Mutational analysis of a minibinder against phospholipid/glycerol acyltransferase

The target is phospholipid/glycerol acyltransferase, with the sequence: MKVLRDSHDRPAGPWRGRQSTAASPSPSPSHDGHKAPSARGAKRAHRVGVPLMHSLWHVTQHNVANVPTEGALLMAGNHTGFLDGPLIAGVAPRPVHFLVKKEMFVGPLGPILQHGFGQIPIDRDHPDRAGIQAALAALRSGGVLGVFPEGTRSTGQFESVHNGLAYFAVATGAPVLPVACLGTAAKGRTIGSLPTPRTHLELVYGTPLTLEELSQGSEGLGRRQKIAAISEELRIRLAAHVQYAKQLTGRDN

The starting binder has the sequence: MSKKVKREIKKFFILIPALILFFGIAFLAFLLDLQSEGGGIFSPTRPLTPEDEEKMKKTFKDFKEDMKKMIKFLYKKLIKKIKRIKQ

Structure prediction before any mutation:
Amino acid sequence: MKVLRDSHDRPAGPWRGRQSTAASPSPSPSHDGHKAPSARGAKRAHRVGVPLMHSLWHVTQHNVANVPTEGALLMAGNHTGFLDGPLIAGVAPRPVHFLVKKEMFVGPLGPILQHGFGQIPIDRDHPDRAGIQAALAALRSGGVLGVFPEGTRSTGQFESVHNGLAYFAVATGAPVLPVACLGTAAKGRTIGSLPTPRTHLELVYGTPLTLEELSQGSEGLGRRQKIAAISEELRIRLAAHVQYAKQLTGRDN
Amino acid sequence: MSKKVKREIKKFFILIPALILFFGIAFLAFLLDLQSEGGGIFSPTRPLTPEDEEKMKKTFKDFKEDMKKMIKFLYKKLIKKIKRIKQ
């Protein structure tokens, strides 16, 4: 017998692990996910980050010409150290928006992060339509979204990835730019440590991966299966890019 | 004191608060990630264990030491630049 509701397929987002059956309260208009995050804020984070990074470390960027100068872009980075996000935000040739745990936006830090630096609050424990829609708005306005798709900080070699990167690629058609972060992990110290001053840090940009390329081999799949297939293709391509970057720079890690 | 020297000193004193804010924000985000199963923005939050708390204490100590090193490095660079200007 048919259930009361015959609703359309609704693709699972990357954070749909638990679903409350309780009715959600009406969202506040000031936190509406339609609004794109501050592009000026992301530019400000870049303007602050460039002098900081180059004052403290020897920073080299490889294949910068591969970075599209305009249009929606997903920058997908490996994540081996605390500095990886700040490095990309500070030196990448385009302002980058990141998804940041919403607990960081409480109190006076909230306006600084959200409006001052253009970062996007996200709830990691519940479905967060507002956070997802803000990220989509950033991409649809021709902005750059930074993602660390591994889900864990360990080797940075993409042994596994979450579906979030594929979800944003499918939802927006934005190409995925591989970015390898090298030199940011401090050997023999905690994973939250910073490398000593003058340490050589390197970013290696790959060739943008189009949704068309990523979708080969997933034609005719349902949306959830397609996102999973694209995520696995991204894992393979991102892992290959890290190995290429190590070869190019002569690094083991 | 020359205009060039005053400008370099002003840049240094602007840079220090920017450093603290920029890396302090990134560090706090990292500490919140320690509560995650598997880490990262896509992992769900989990209860802190005593091992997590010890790791957070050590990480904070290391961060403080690293920030001090960066400030000292920038100060040494300022002094070297002032000496070069005064030659």

All structures and effects described here are computed predictions, not experimental measurements.

1. Assessing Q35R/D66E/F73Y suggests poorer predicted binding than that of its parent, the starting binder. In the parent, D66 on binder helix 2 forms a salt bridge with target R189 and a hydrogen bond to the backbone of target L194. Glutamate keeps the charge but loses both interactions, perhaps because its extra methylene misplaces the carboxylate. Binder Y73 retains the ring's contacts with target L56, P197 and R198 and adds a hydrogen bond to R198, while binder position 35 has no lasting contact before or after. The binder also shifts, and although D66E is the likeliest cause of the loss, it is not isolated. The parent is kept.

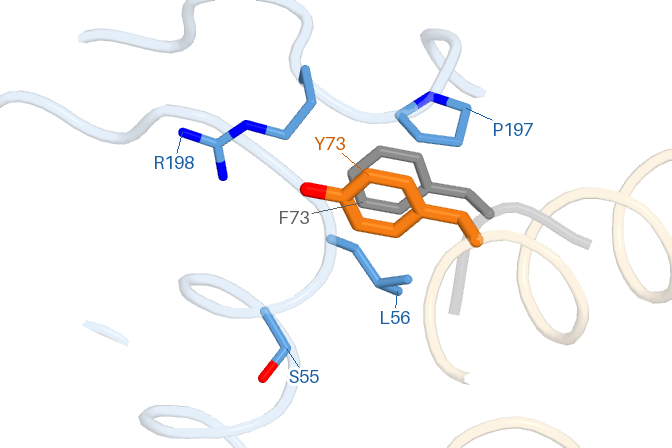
F73Y near target S55, L56, P197 and R198, with the old side chain in gray, the new one in orange and target residues in blue. Throughout, dashed lines are the polar contacts of just the one model drawn; the text counts only contacts that most of the models share.

2. For L15V/A26V/F73D, the computed verdict is a strongly destabilized complex. On helix 1 of the parent, L15 rests against target L52 and A26 against target F82 and P86, while F73 on helix 2 meets target L56, P197 and R198. The mutant cannot be placed reliably, so its contacts are unknown. Aspartate may be a poor substitute for a ring on a largely nonpolar surface, and the branched valines may suit a helix less well. None of the mutations is retained.

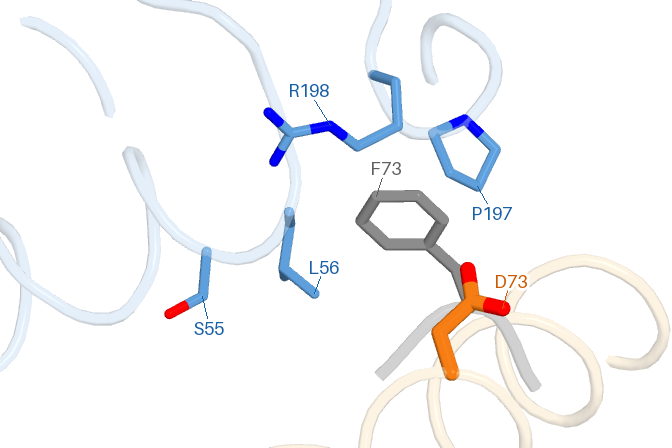
F73D beside target S55, L56, P197 and R198.

3. Relative to the parent, F22R/S43Q/T45Q is predicted to disfavor complex formation strongly. Binder F22 lies among target V48, G49, L52, P86 and F117. In the binder's loop, T45 hydrogen-bonds to target D125, and S43 only grazes target R124 and H162. No dependable arrangement emerges for the mutant. Placing a charge in the hydrophobic site around F22 is a plausible cause, although the loop mutations may contribute. The parent stands.

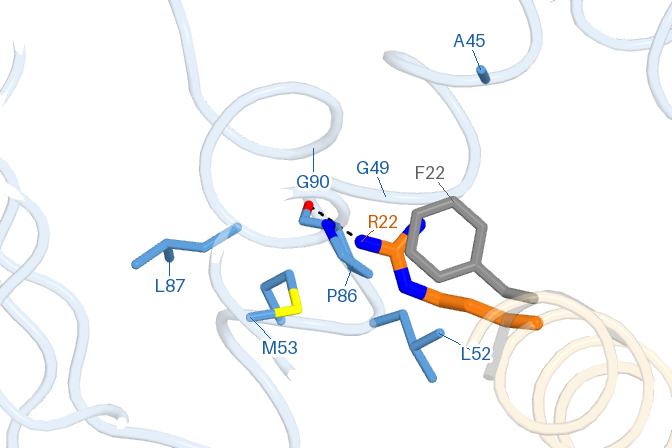
F22R among target A45, G49, L52, M53, P86, L87 and G90.

4. The expectation for L15H is that it weakens binding. The binder's leucine makes a hydrophobic contact with target L52, whereas histidine only skims target P51, L52 and S55. In this setting the more polar ring appears to give up that packing without gaining a firm interaction in return, and leucine is kept.

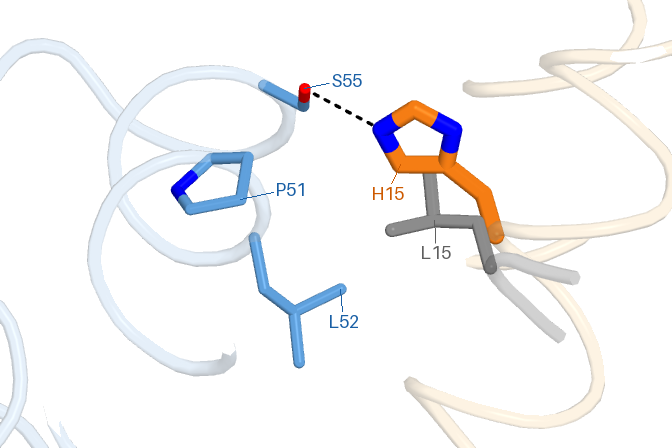
L15H next to target P51, L52 and S55.

5. Compared with the parent, A18G is predicted to bind about equally well. Alanine and glycine at this helix 1 position both make only glancing contact with target V48 and L52, so the methyl group probably contributes little. New contacts elsewhere, from binder L34, D62 and M70 to target I191, T190 and T196 respectively, bring no clear benefit. The mutation is not carried forward.

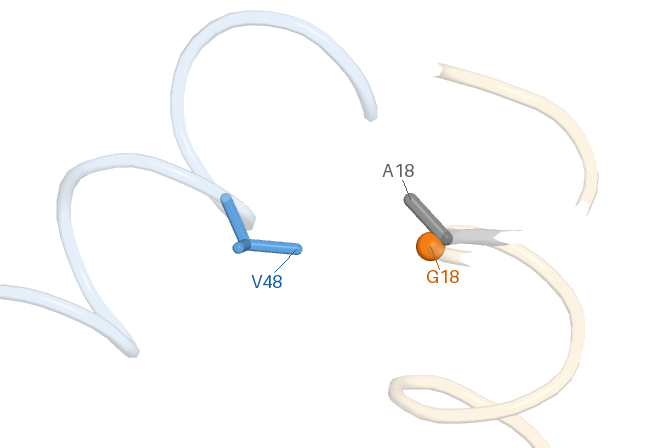
A18G beside target V48.

6. The prediction for L34Y is greatly enhanced binding. Binder L34, near the end of helix 1, has no persistent partner on the target, but tyrosine lies against target I191. The binder repositions, so that its F27 reaches target G192 and its F30 exchanges G192 for target H79 and G81. The longer aromatic side chain seems to reach a hydrophobic surface that leucine does not hold, and the size of the gain may also reflect the reseating of the neighboring rings. This design becomes the parent.

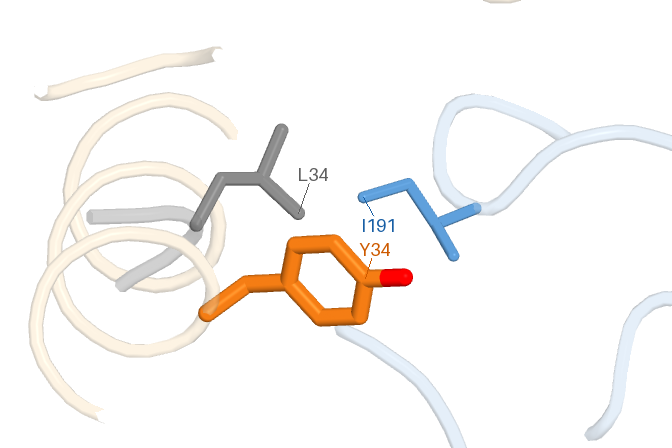
L34Y with target I191.

7. Assessing A18W/D62N/D66T suggests much poorer predicted binding than that of the new parent. There, binder D62 and D66 both form salt bridges with target R189; D62 also hydrogen-bonds to target T190 and S193, and D66 to the backbone of target L194. Neither N62 nor T66 stays in contact with the target. Binder W18 gains packing against target V48 and F117, but the binder moves, and its F22 leaves target A45, V48 and G49 for W57, F82 and L83. Both the loss of the acidic anchors and crowding by tryptophan could explain the result. The design is set aside.

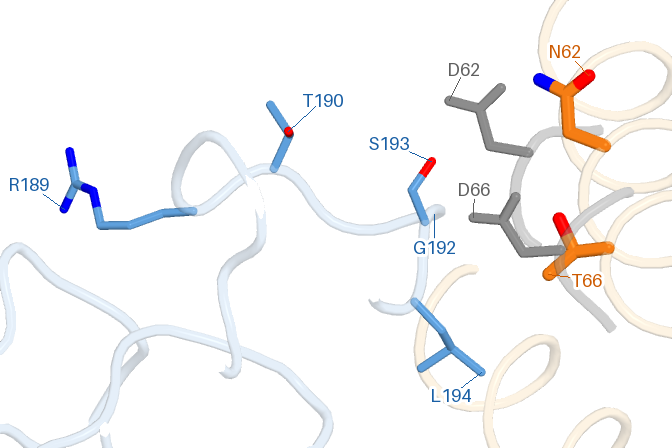
D62N/D66T alongside target R189, T190, G192, S193 and L194.

8. For L74N, the modelled verdict is a large destabilization of binding. L74, on binder helix 2, sits against target S55 and L56. Asparagine stays beside S55 and hydrogen-bonds to its backbone, but loses L56. The accompanying shift extends to helix 1, where binder L15 leaves target L52 and binder F22 moves from target A45 and V48 to M53, L56 and W57. A new hydrogen bond apparently cannot replace a nonpolar contact that helps hold the helices in place. L74 is retained.

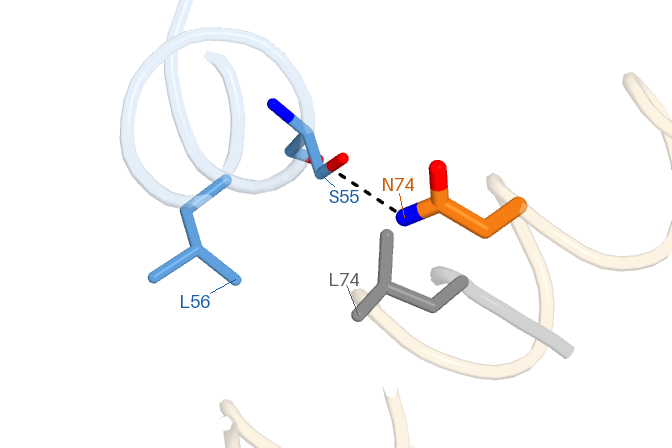
L74N next to target S55 and L56.

9. Relative to the parent, L19Y/F30A/L74F seems in the model to disfavor complex formation strongly. Binder Y19 keeps target L56 and adds L52 and a hydrogen bond to S55, while binder F74 preserves the contacts with target S55 and L56. Binder A30, however, gives up the ring's packing against target H79, G81, F82 and I191 and merely brushes G192. The binder shifts as well, separating its L15 from target L52. Removal of the F30 ring is the most evident loss, though the bulkier residues at 19 and 74 may share responsibility. The parent is unchanged.

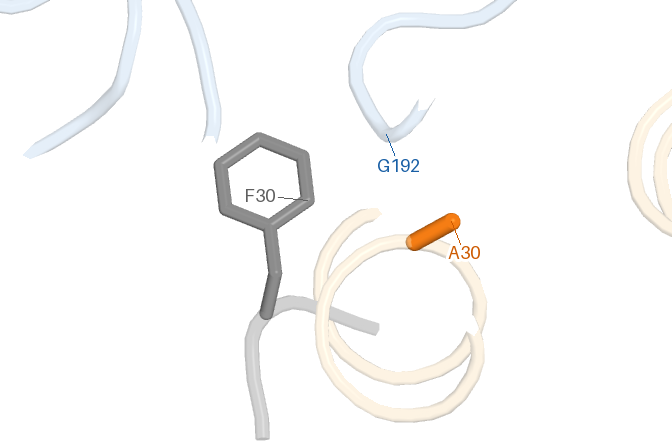
F30A near target G192, with the old binder superimposed on the new pose.

10. The expectation for L21F/F22Q/L74W is much weaker binding. In the parent, L21 touches target I112, L74 touches target S55 and L56, and F22 is surrounded by target A45, V48, G49, L52, P86 and F117. The mutant has no trustworthy bound structure. As in design 3, a polar residue at position 22 may be incompatible with these hydrophobic surroundings, but its effect cannot be separated from those of the two enlarged side chains. All three mutations are dropped.

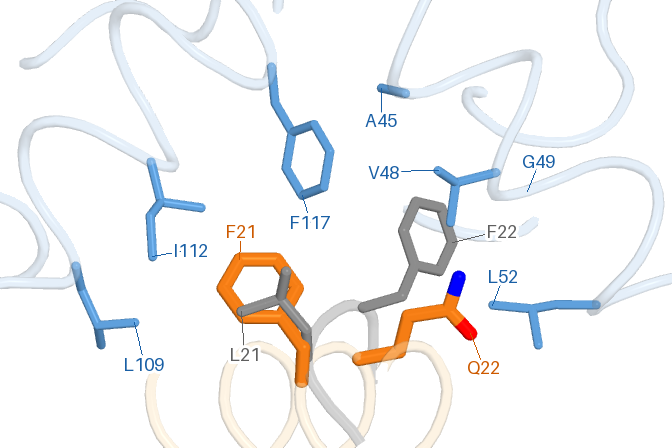
L21F/F22Q, overlaid on the earlier design's pose, with target A45, V48, G49, L52, L109, I112 and F117.

11. Compared with the parent, F27R is predicted to bind worse. Binder F27 spans target F82 and G192, whereas arginine keeps only F82. Binder T59 also loses target I191, and binder D62 loses its hydrogen bond to target S193. The aliphatic part of arginine probably stands in for the ring only partly, and its charge finds no partner. F27 stays.

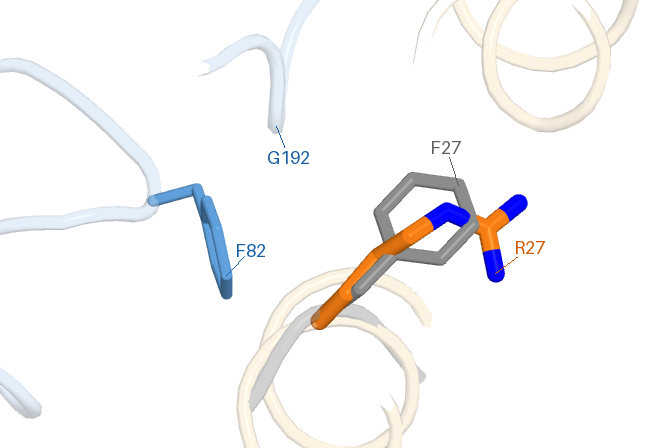
F27R with target F82 and G192.

12. The prediction for L15H/F22Y/T59A is enhanced binding. Binder Y22 keeps target G49, L52 and P86, gives up A45, V48 and F117, and hydrogen-bonds to the target backbone at P86 and G90. Tyrosine thus seems to preserve aromatic packing while supplying a hydroxyl that the site can satisfy. Binder A59 contacts target I191 as threonine does in the parent, and with the binder repositioned, its I41 gains target G164 and F168. Binder H15 holds target L52 and hydrogen-bonds to S55, in contrast to design 4, which suggests that its fit depends on context. No single mutation can be credited, and all three pass into the new parent.

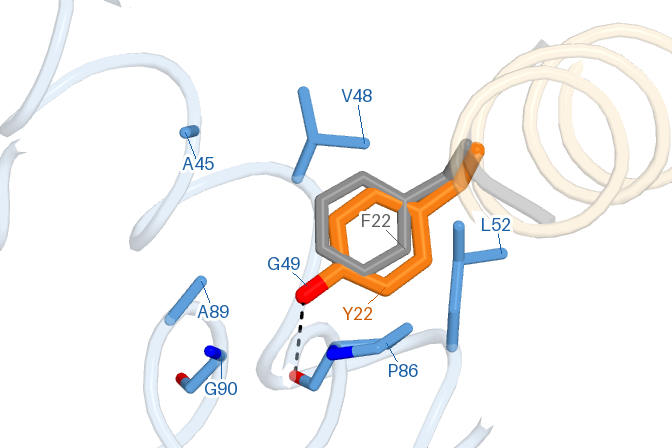
F22Y among target A45, V48, G49, L52, P86, A89 and G90.

13. Assessing F27A suggests far poorer predicted binding. Alanine still meets target F82 but no longer reaches G192. The binder shifts, and its H15 loses target L52 and S55 while its A18 loses L52. Together with design 11, this implies that the large ring helps seat helix 1 in a way that neither a methyl group nor a flexible charged chain reproduces. The parent is kept.

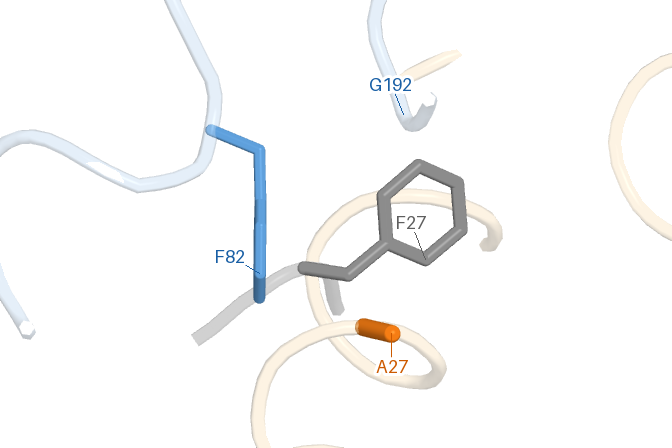
F27A with target F82 and G192.

14. For K69R, the computed verdict is roughly neutral for binding. K69, on binder helix 2, lies close to the like charge of target R189, and so does arginine. Any repulsion presumably persists, so the exchange says little about the value of removing this charge. Lysine is retained.

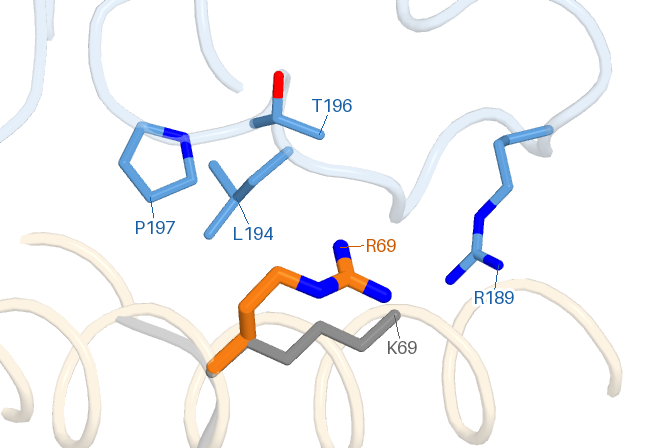
K69R near target R189, L194, T196 and P197.

15. Relative to the parent, F73E is predicted to disfavor complex formation strongly. Binder F73 lies against target L56, P197 and R198, and with glutamate in its place no reliable complex is obtained. Although R198 is basic, the site appears to need a broad nonpolar face more than a complementary charge. This agrees with the retained packing of tyrosine in design 1 and makes F73D a likely contributor in design 2. The parent is unchanged.

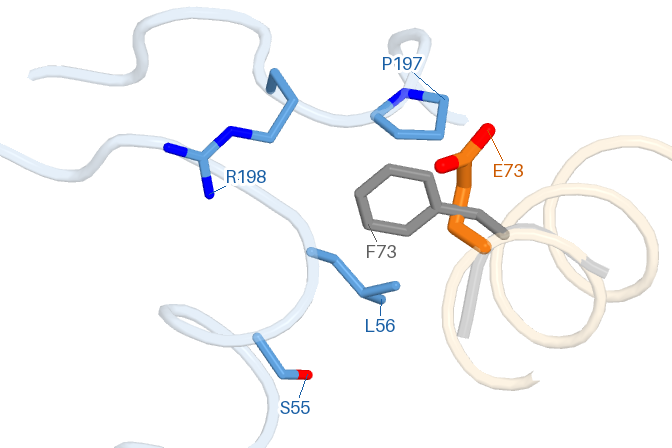
F73E, overlaid on the earlier design's pose, with target S55, L56, P197 and R198.

The best design overall is design 12, which carries L15H/F22Y/L34Y/T59A and is predicted to bind far better than the starting binder. Its sequence is: MSKKVKREIKKFFIHIPALILYFGIAFLAFLLDYQSEGGGIFSPTRPLTPEDEEKMKKAFKDFKEDMKKMIKFLYKKLIKKIKRIKQ

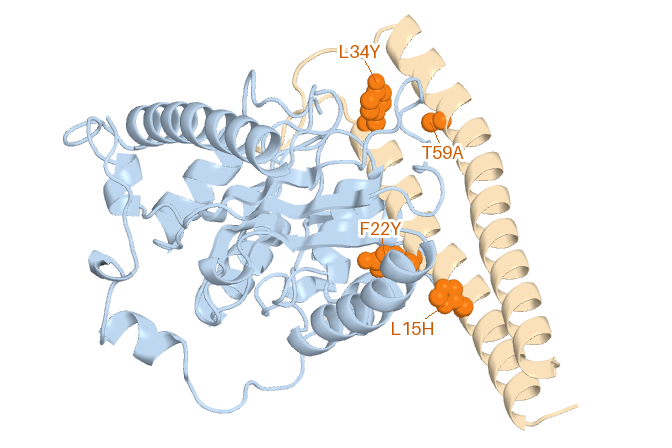
The whole final complex, with the target in pale blue, the binder in pale orange and the side chains that differ from the start as orange spheres.

The predictions favor a binder whose first helix presents a broad aromatic and hydrophobic face. The clearest evidence is for tyrosine at binder position 34, against target I191, and phenylalanine at 27, across target F82 and G192. Rings at binder positions 22 and 30 also appear favored, with Y22 reaching the target backbone at P86 and G90, though this rests on combined mutations. Histidine at 15 is accommodated alongside Y22 and A59 in the Y34 background, but is unfavorable alone in the starting binder. Binder F23, I41 and F42 also make hydrophobic contacts, but are untested by mutation.

On the second helix, the predictions favor nonpolar F73 and L74 against target L56 and, less certainly, aspartates at 62 and 66 facing the target loop from R189 to L194. Binder A18G and K69R make little difference. The predictions argue most directly against an acid at 73, asparagine at 74, and alanine or arginine at 27, and more tentatively against arginine or glutamine at 22, truncation at 30, and replacement of the two aspartates. Overall, they favor adding hydrogen bonds where hydrophobic packing is preserved, and disfavor trading that packing for polarity.